# Fitting a helical minibinder to a head decoration protein

The binder covered a largely nonpolar stretch of strands and loops, bordered by charged side chains, on a head decoration protein from Desulfovibrionaceae.

Target sequence: MADARKSYIIPAFVGGHPVVQEPITLVNATAAEVTLLAGTVLGRITASRKYAAHAPAASDGSESARRILVEDVTIPASGEAKTVAYSHGEFRAAGLTWASGITTTQKNTAIDSLADAGLFVK

Starting minibinder, 68 residues: QNSSSEYEENVRLMFKVGKRTFKKLLRQNGIDADGLSKKEFKREFRQYQKQYMPPSMFEEFEKLFEQQ

This is the structural model for those sequences.
């Protein structure tokens, strides 16, 4: 068997810098089941300290990008799911998933926020 | 945190998520994880997951890994 630990065995959006992961809770406040993809940029809701997809126009804390999702996760309607996010590392912009309709300015702001949190997008 | 049980649950979560992610990456590279021997899978997954684990979690990760 070929050694599967080489560069092709890491997600395409992860850079070569050392990365760290941490457990998180994702929340879905909507009435429908939601699936978030690996590489989705996440913000943290200030009141609960739980995570949702980065929402540039929000005011609940999730407008500040803080983490990047490790694996695809399906969150129940009006529910939560425990999962894992990257908390530090270097990432390639091309493989990240952003909010629908995100503007260039909002994306640049989010990239700066990620850098402040220790996640560097190149 | 304040609870060793929560710490262990978090390491188990990271282990489970890591295993699923590794299997997906293998499939993306044309490797059927179910076709690997148990020993081959353990070796390859251990090497993969160690790059993401904080040193403080390594001992508990190894315990879970050995229980496979």
């Amino acid at each position: 068997m070929a050694d599967a630990r080489k560069s092709y065995i890491i997600p395409a959006f992860v850079g070569g810098h050392p990365v760290v992961q941490e457990p998180i809770t994702l929340v879905n406040a909507t009435a429908a089941e939601v699936t978030l993809l690996a590489g989705t940029v996440l913000g943290r809701i200030t009141a609960s300290r739980k995570y949702a997809a980065h929402a540039p126009a929000a005011s609940d804390g999730s407008e500040s990008a803080r983490r990047i999702l490790v694996e695809d996760v399906t969150i129940p309607a009006s529910g939560e799911a425990k999962t894992v996010a990257y908390s530090h590392g270097e990432f390639r912009a091309a493989g990240l998933t952003w909010a629908s309709g995100i503007t260039t300015t909002q994306k640049n702001t989010a990239i700066d926020s990620l850098a402040d949190a220790g996640l560097f997008v190149k | 945190q304040n609870s060793s049980s929560e710490y262990e649950e978090n390491v188990r979560l990271m282990f489970k998520v890591g295993k699923r992610t590794f299997k997906k990456l293998l499939r993306q590279n044309g490797i059927d994880a179910d076709g690997l021997s148990k020993k081959e899978f353990k070796r390859e997954f251990r090497q993969y997951q160690k790059q993401y684990m904080p040193p403080s979690m390594f001992e508990e990760f190894e315990k879970l890994f050995e229980q496979q």

On the binder's first helix, Asn10, Leu13, Met14 and Val17 covered the strand surface around target Pro23 and Val84, while Phe22, Leu25 and Leu26 met the loop at target Ile9. On its second helix, Tyr52 rested against target Val19, Gln21 and Tyr86.

All structures and binding outcomes here were predicted by a model, not measured. Each step changed the parent, the best binder up to that point.

## Step 1: leucine 13 to tyrosine, tyrosine 52 to leucine

Predicted binding was far weaker with this pair. In the parent, Leu13 lay against target Lys82 and Thr83, so contacts on two helices were altered at once. The variant had no reliable pose to show which mattered more.

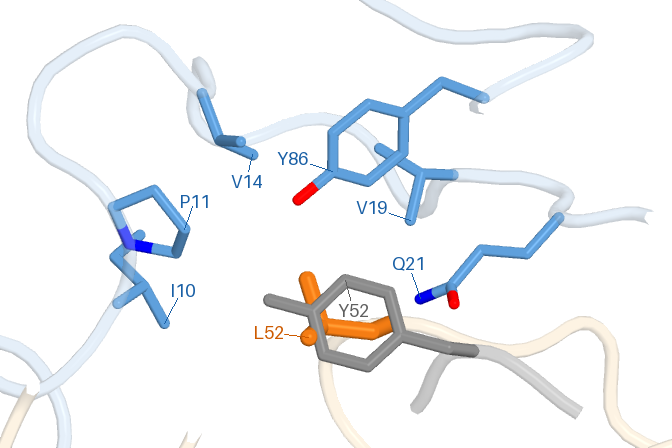
Tyrosine 52 to leucine near target Val19, Gln21 and Tyr86, with the old side chain gray, the new orange and target residues blue. Throughout, dashed lines are the polar contacts of just the one model drawn; a bond that most other predictions lack is treated as absent in the text.

## Step 2: leucine 25 to isoleucine, proline 54 to serine

The calculation disfavored these changes. Binder Leu25 had covered target Ile9, Ile10 and Pro11; isoleucine met target Tyr8 and Pro11 in a shifted pose. Branching nearer the backbone may fit this loop less well, although Ser54 also lost proline's faint contacts.

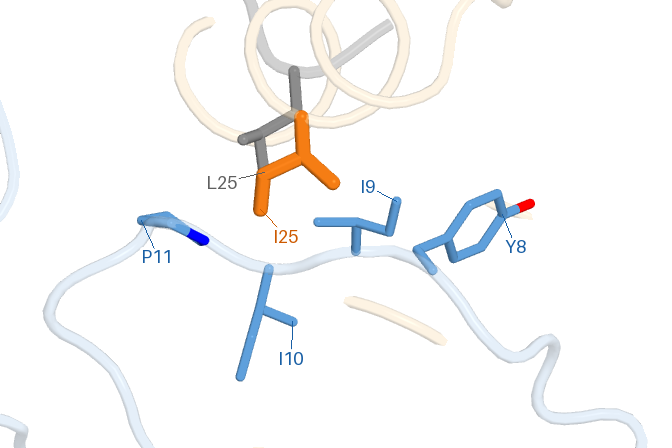
Leucine 25 to isoleucine beside target Tyr8, Ile9, Ile10 and Pro11.

## Step 3: asparagine 10 to aspartate, threonine 21 to asparagine

This variant was predicted to bind more weakly. Binder position 10 still touched target Pro23, and position 21 still grazed target Val70 and Glu71, so the contacts leave the loss unexplained.

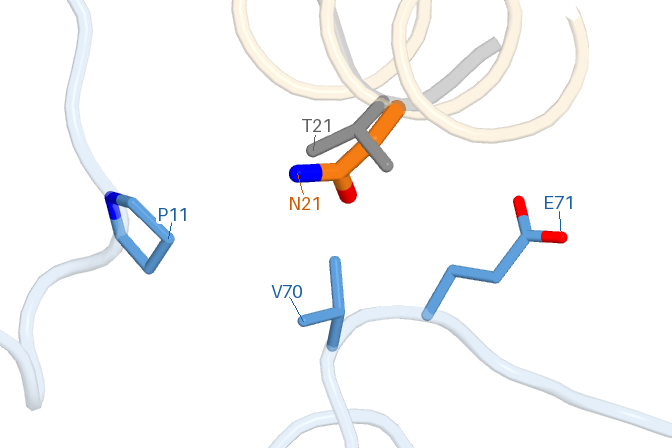
Threonine 21 to asparagine near target Pro11, Val70 and Glu71.

## Step 4: tyrosine 52 to methionine, phenylalanine 65 to leucine

Predicted binding was stronger, and both changes were carried forward. Binder Met52 gave up target Tyr86, kept target Val19 and Gln21, and added a backbone-to-backbone hydrogen bond with the latter. A flexible side chain may have let the backbones settle together, though Leu65, without lasting target contact, could also have contributed.

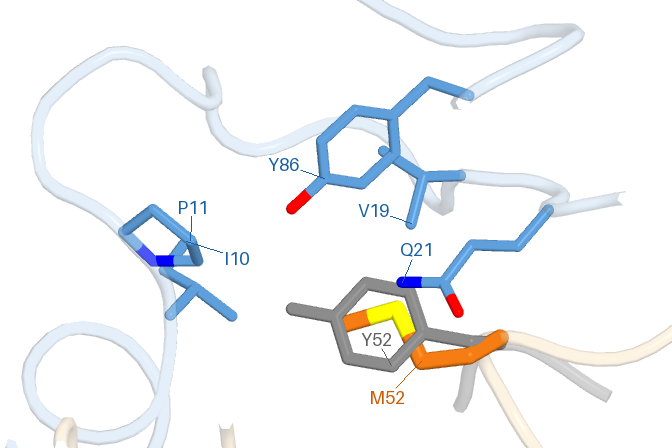
Tyrosine 52 to methionine beside target Val19, Gln21 and Tyr86.

## Step 5: asparagine 10 to isoleucine, threonine 21 to asparagine

The pair was strongly disfavored by the calculation. Isoleucine replaced a polar amide beside target Pro23 with a branched hydrocarbon. Asn21 had also appeared in step 3, and without a dependable pose neither change could be singled out.

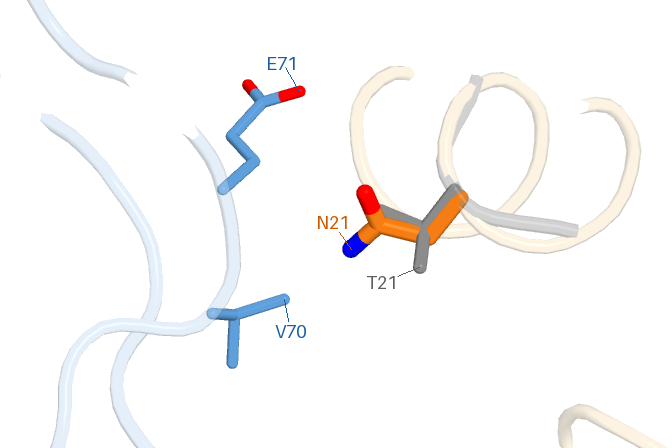
Threonine 21 to asparagine, overlaid on the parent's pose near target Val70 and Glu71.

## Step 6: leucine 13 to tyrosine, methionine 14 to alanine

Much weaker binding was predicted, with no trustworthy pose. Binder Met14 had covered target Gln21 and Pro23. Alanine probably left that surface bare, while tyrosine may have been too bulky beside target Lys82 and Thr83.

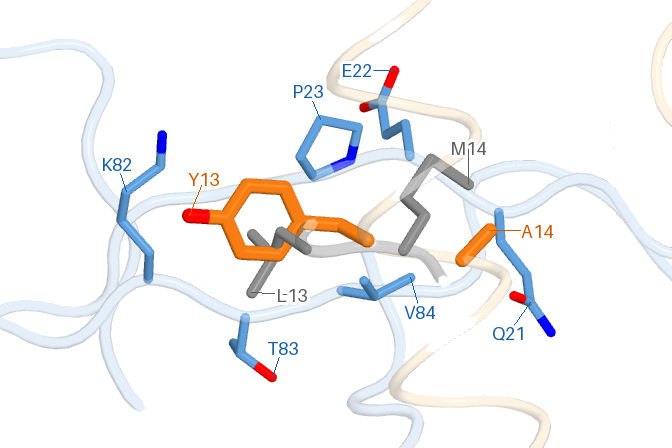
Leucine 13 to tyrosine and methionine 14 to alanine near target Gln21, Pro23, Lys82 and Thr83.

## Step 7: methionine 52 to tyrosine, proline 54 to threonine

These changes weakened predicted binding. Binder Tyr52 regained target Tyr86 and kept the backbone bond to target Gln21, so that bond did not require methionine. Thr54 lost proline's contact with target Val20, and may also have loosened the binder's loop.

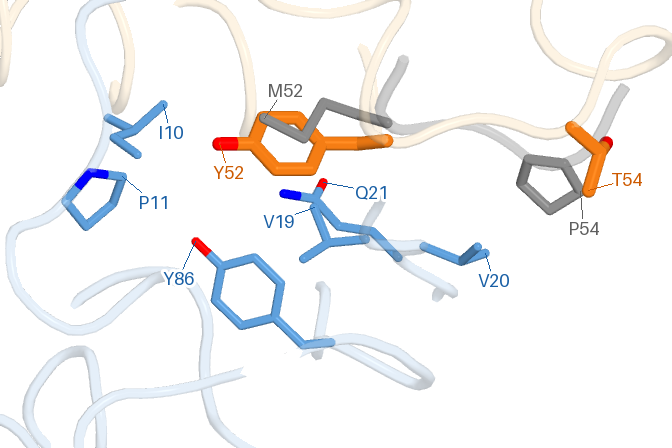
Methionine 52 to tyrosine and proline 54 to threonine near target Val19, Val20, Gln21 and Tyr86.

## Step 8: leucine 13 to lysine, methionine 14 to tryptophan

The variant was predicted to bind far more weakly and could not be placed reliably. A charge and a large ring replaced two medium-sized nonpolar side chains, plausibly bringing repulsion from target Lys82 and crowding at target Pro23.

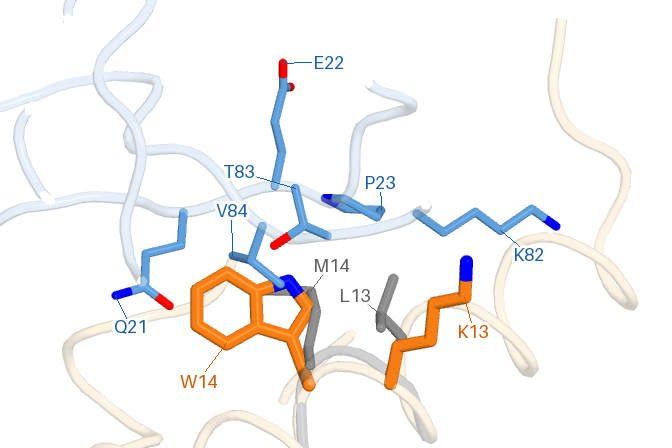
Leucine 13 to lysine and methionine 14 to tryptophan, overlaid on the parent's pose near target Pro23 and Lys82.

## Step 9: tyrosine 7 to aspartate, arginine 12 to leucine

The calculation favored this variant, which became the parent. Neither position contacted the target steadily before or after, suggesting an indirect effect. As the pose moved, binder Gln49 gained a hydrogen bond to target Gln21, while binder Leu25 left target Ile9 and Ile10.

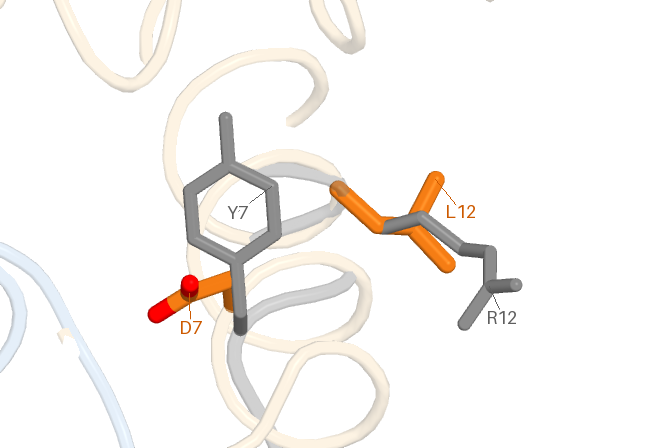
Tyrosine 7 to aspartate and arginine 12 to leucine, with the old binder overlaid on the new pose and no target residue nearby.

## Step 10: threonine 21 to lysine, glutamate 44 to tyrosine

Predicted binding became much weaker. Binder Lys21 hydrogen-bonded to the backbone of target Val70, and Tyr44 met target Ile10 and Pro11 where glutamate had touched target Ser7. However, the binder shifted and lost its Gln49 hydrogen bond, so the new contacts may have displaced a better arrangement.

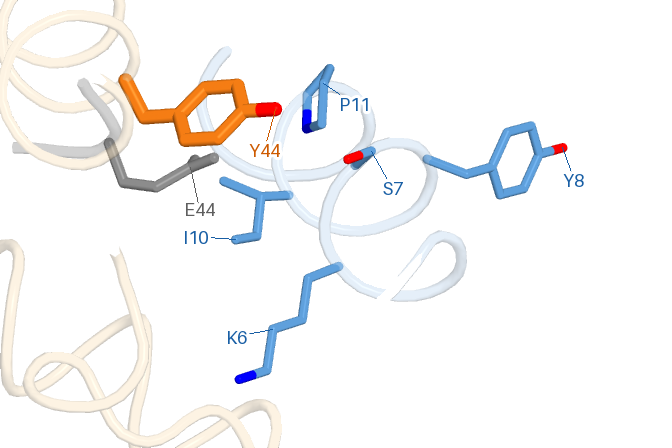
Glutamate 44 to tyrosine near target Ser7, Ile10 and Pro11.

## Step 11: leucine 13 to histidine, arginine 43 to tyrosine

The calculation heavily disfavored the pair and left its pose uncertain. Binder Leu13 had nestled among target Pro23, Lys82, Thr83 and Val84, a site that a polar ring may suit poorly. The replaced Arg43 had touched target Ala4.

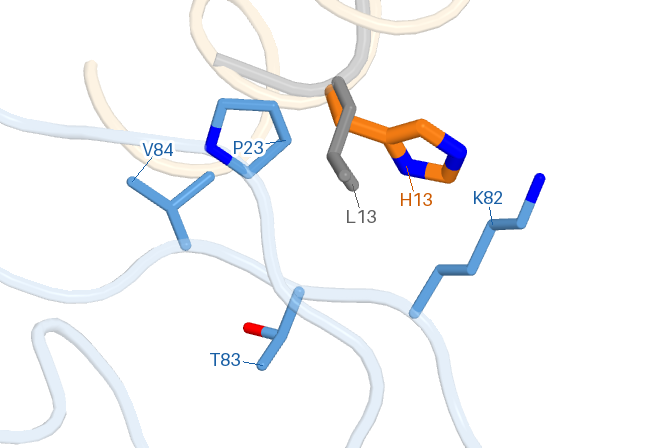
Leucine 13 to histidine near target Pro23, Lys82, Thr83 and Val84.

## Step 12: leucine 25 to phenylalanine, glutamate 44 to leucine

This design was predicted to bind much more weakly. Both new side chains reached target Ile10, but the pose moved and binder Gln49 again lost its bond to target Gln21. Extra nonpolar contact apparently did not compensate.

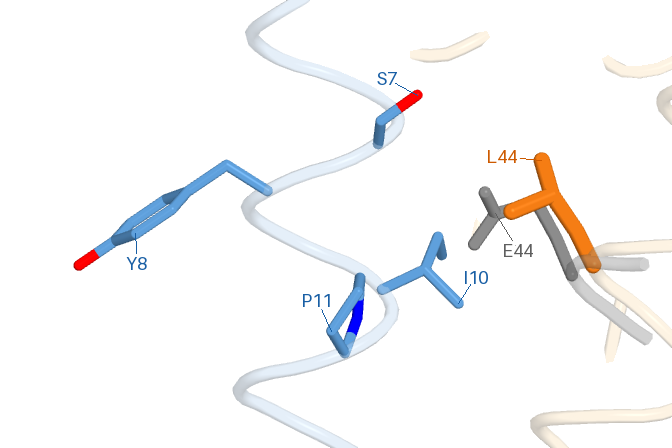
Glutamate 44 to leucine near target Ser7, Tyr8, Ile10 and Pro11.

## Step 13: isoleucine 31 to valine, phenylalanine 58 to asparagine

Tighter binding was predicted, and both changes were kept. The shorter Val31 lost isoleucine's contact with target Ile9, and position 58 remained without lasting contact. In the shifted pose, binder Met14 reached target Val84 and binder Leu25 returned to target Ile9 and Ile10, which may explain the gain.

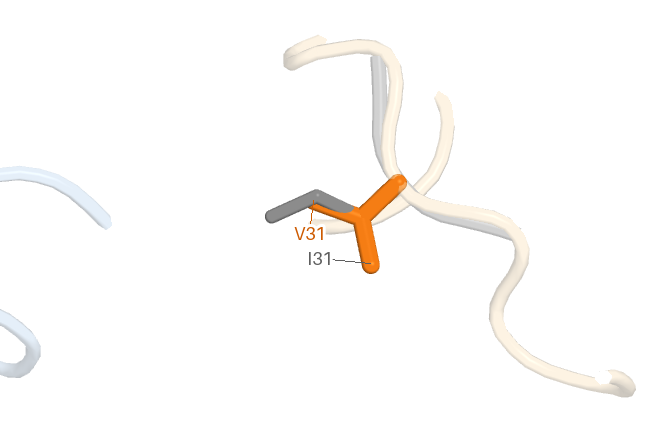
Isoleucine 31 to valine, with the old binder overlaid on the new pose and no target residue nearby.

## Step 14: asparagine 10 to aspartate, phenylalanine 15 to tyrosine

Predicted binding was essentially unchanged, and the parent was retained. Aspartate, similar in shape to asparagine, preserved the contact with target Pro23, while neither ring at binder position 15 engaged the target steadily.

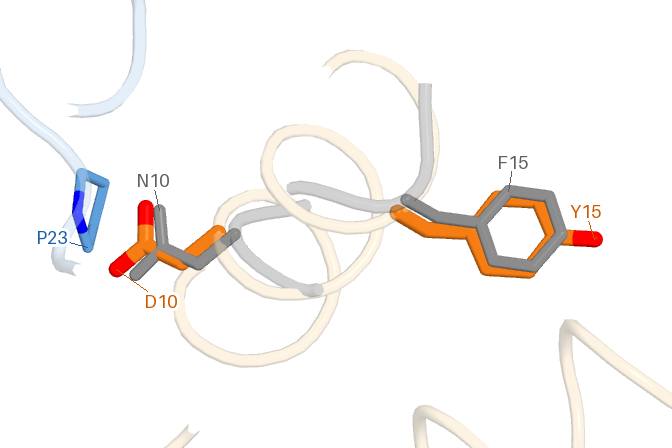
Asparagine 10 to aspartate and phenylalanine 15 to tyrosine, shown with target Pro23.

## Step 15: glutamine 49 to leucine, methionine 52 to tyrosine

These changes were sharply disfavored by the calculation. Leucine's side chain could not replace glutamine's hydrogen bond to target Gln21, though Tyr52 kept the backbone bond. Binder Leu25 also slid off target Ile9 and Ile10; either loss may have mattered.

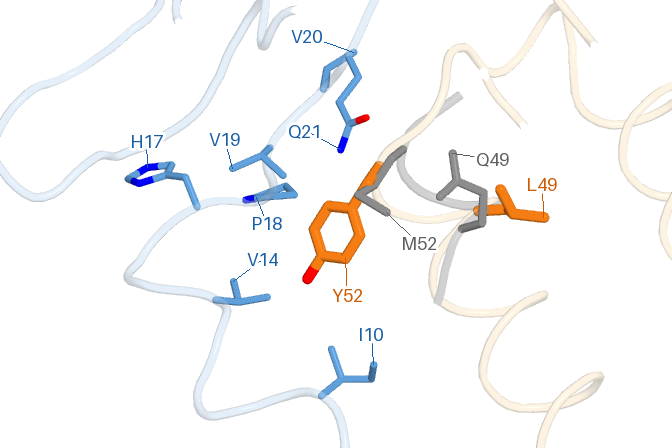
Glutamine 49 to leucine and methionine 52 to tyrosine near target Val14, Val19 and Gln21.

## Step 16: valine 17 to arginine, leucine 25 to phenylalanine

Predicted binding was far weaker, and no dependable pose emerged. Binder Val17 had fitted against target Glu71 and Val84. Arginine can pair with glutamate but may have lacked room here, and Phe25 may have disturbed the fit at the target loop.

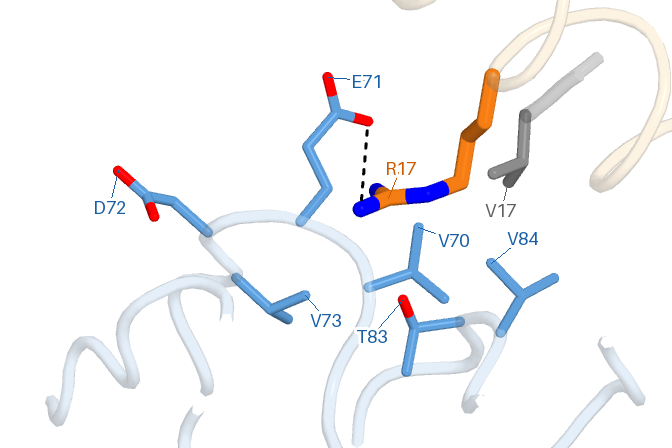
Valine 17 to arginine near target Glu71, Asp72 and Val84.

## Step 17: leucine 13 to tyrosine, threonine 21 to glutamine

The calculation strongly disfavored this combination. Binder Tyr13 kept target Lys82 but lost target Thr83 and Val84, suggesting that the ring could not sit as leucine had. Binder Gln21 reached target Val70, yet the shifted pose took binder Leu25 off target Ile9, Ile10 and Pro11.

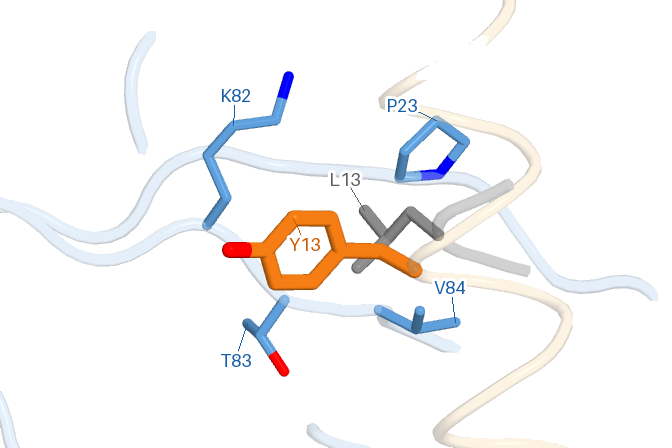
Leucine 13 to tyrosine near target Pro23, Lys82, Thr83 and Val84.

## Step 18: leucine 13 to tryptophan, tyrosine 48 to methionine

Far weaker binding was predicted, without a reliable pose. Tryptophan may have overfilled the site beside target Thr83 and Val84. Binder Tyr48 had only brushed target Ile9 and Pro11, but its replacement could also have contributed.

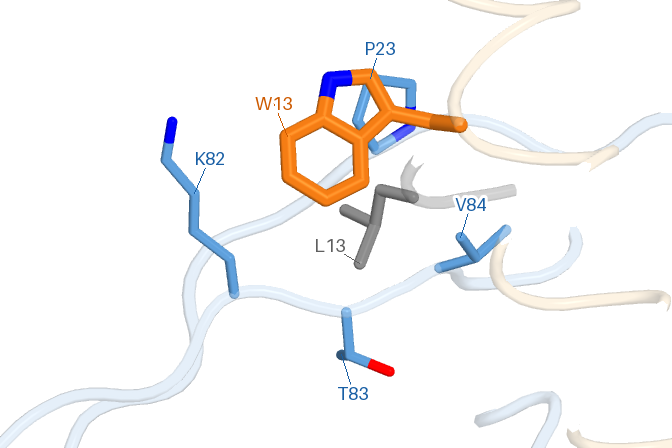
Leucine 13 to tryptophan near target Pro23, Lys82, Thr83 and Val84.

## What this target wants from a binder

The best design came from step 13 and was predicted to bind far more tightly than the start, with a confidently modelled interface. It carried Asp7, Leu12, Val31, Met52, Asn58 and Leu65.

Final sequence: QNSSSEDEENVLLMFKVGKRTFKKLLRQNGVDADGLSKKEFKREFRQYQKQMMPPSMNEEFEKLLEQQ

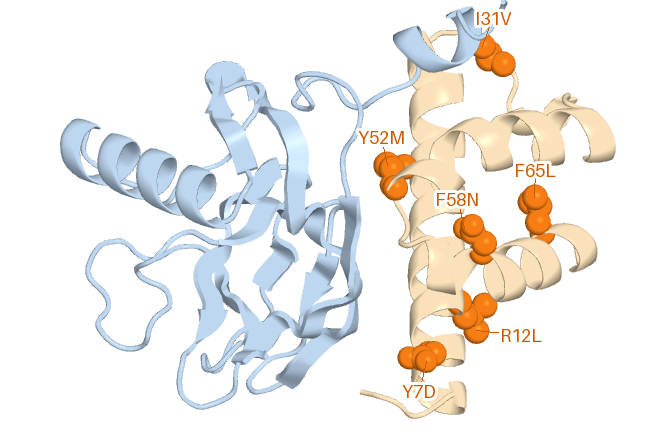
The final complex, with the target pale blue, the binder pale orange and side chains differing from the start as orange spheres.

Because changes came in pairs, preferences at single positions remain inferences. The predictions favor modestly sized nonpolar side chains along the binder's first helix: Leu13, Met14 and Val17 around target Val84, and Leu25 on target Ile9, Ile10 and Pro11. Binder Phe22 adds contact with target Ile9, and binder Arg20 forms a salt bridge with target Glu71. On the second helix, they favor flexible Met52 against target Val19 and Gln21, with polar Gln49 and Gln51 hydrogen-bonding to target Gln21 and His17, respectively.

The predictions argue against rings or charge at binder position 13, much smaller or larger residues at 14, arginine at 17, nonpolar or aromatic replacements at 44, and replacing Thr21, Leu25 or Gln49. They favor preserving the first helix's contact face while varying positions at or beyond the edge of the interface.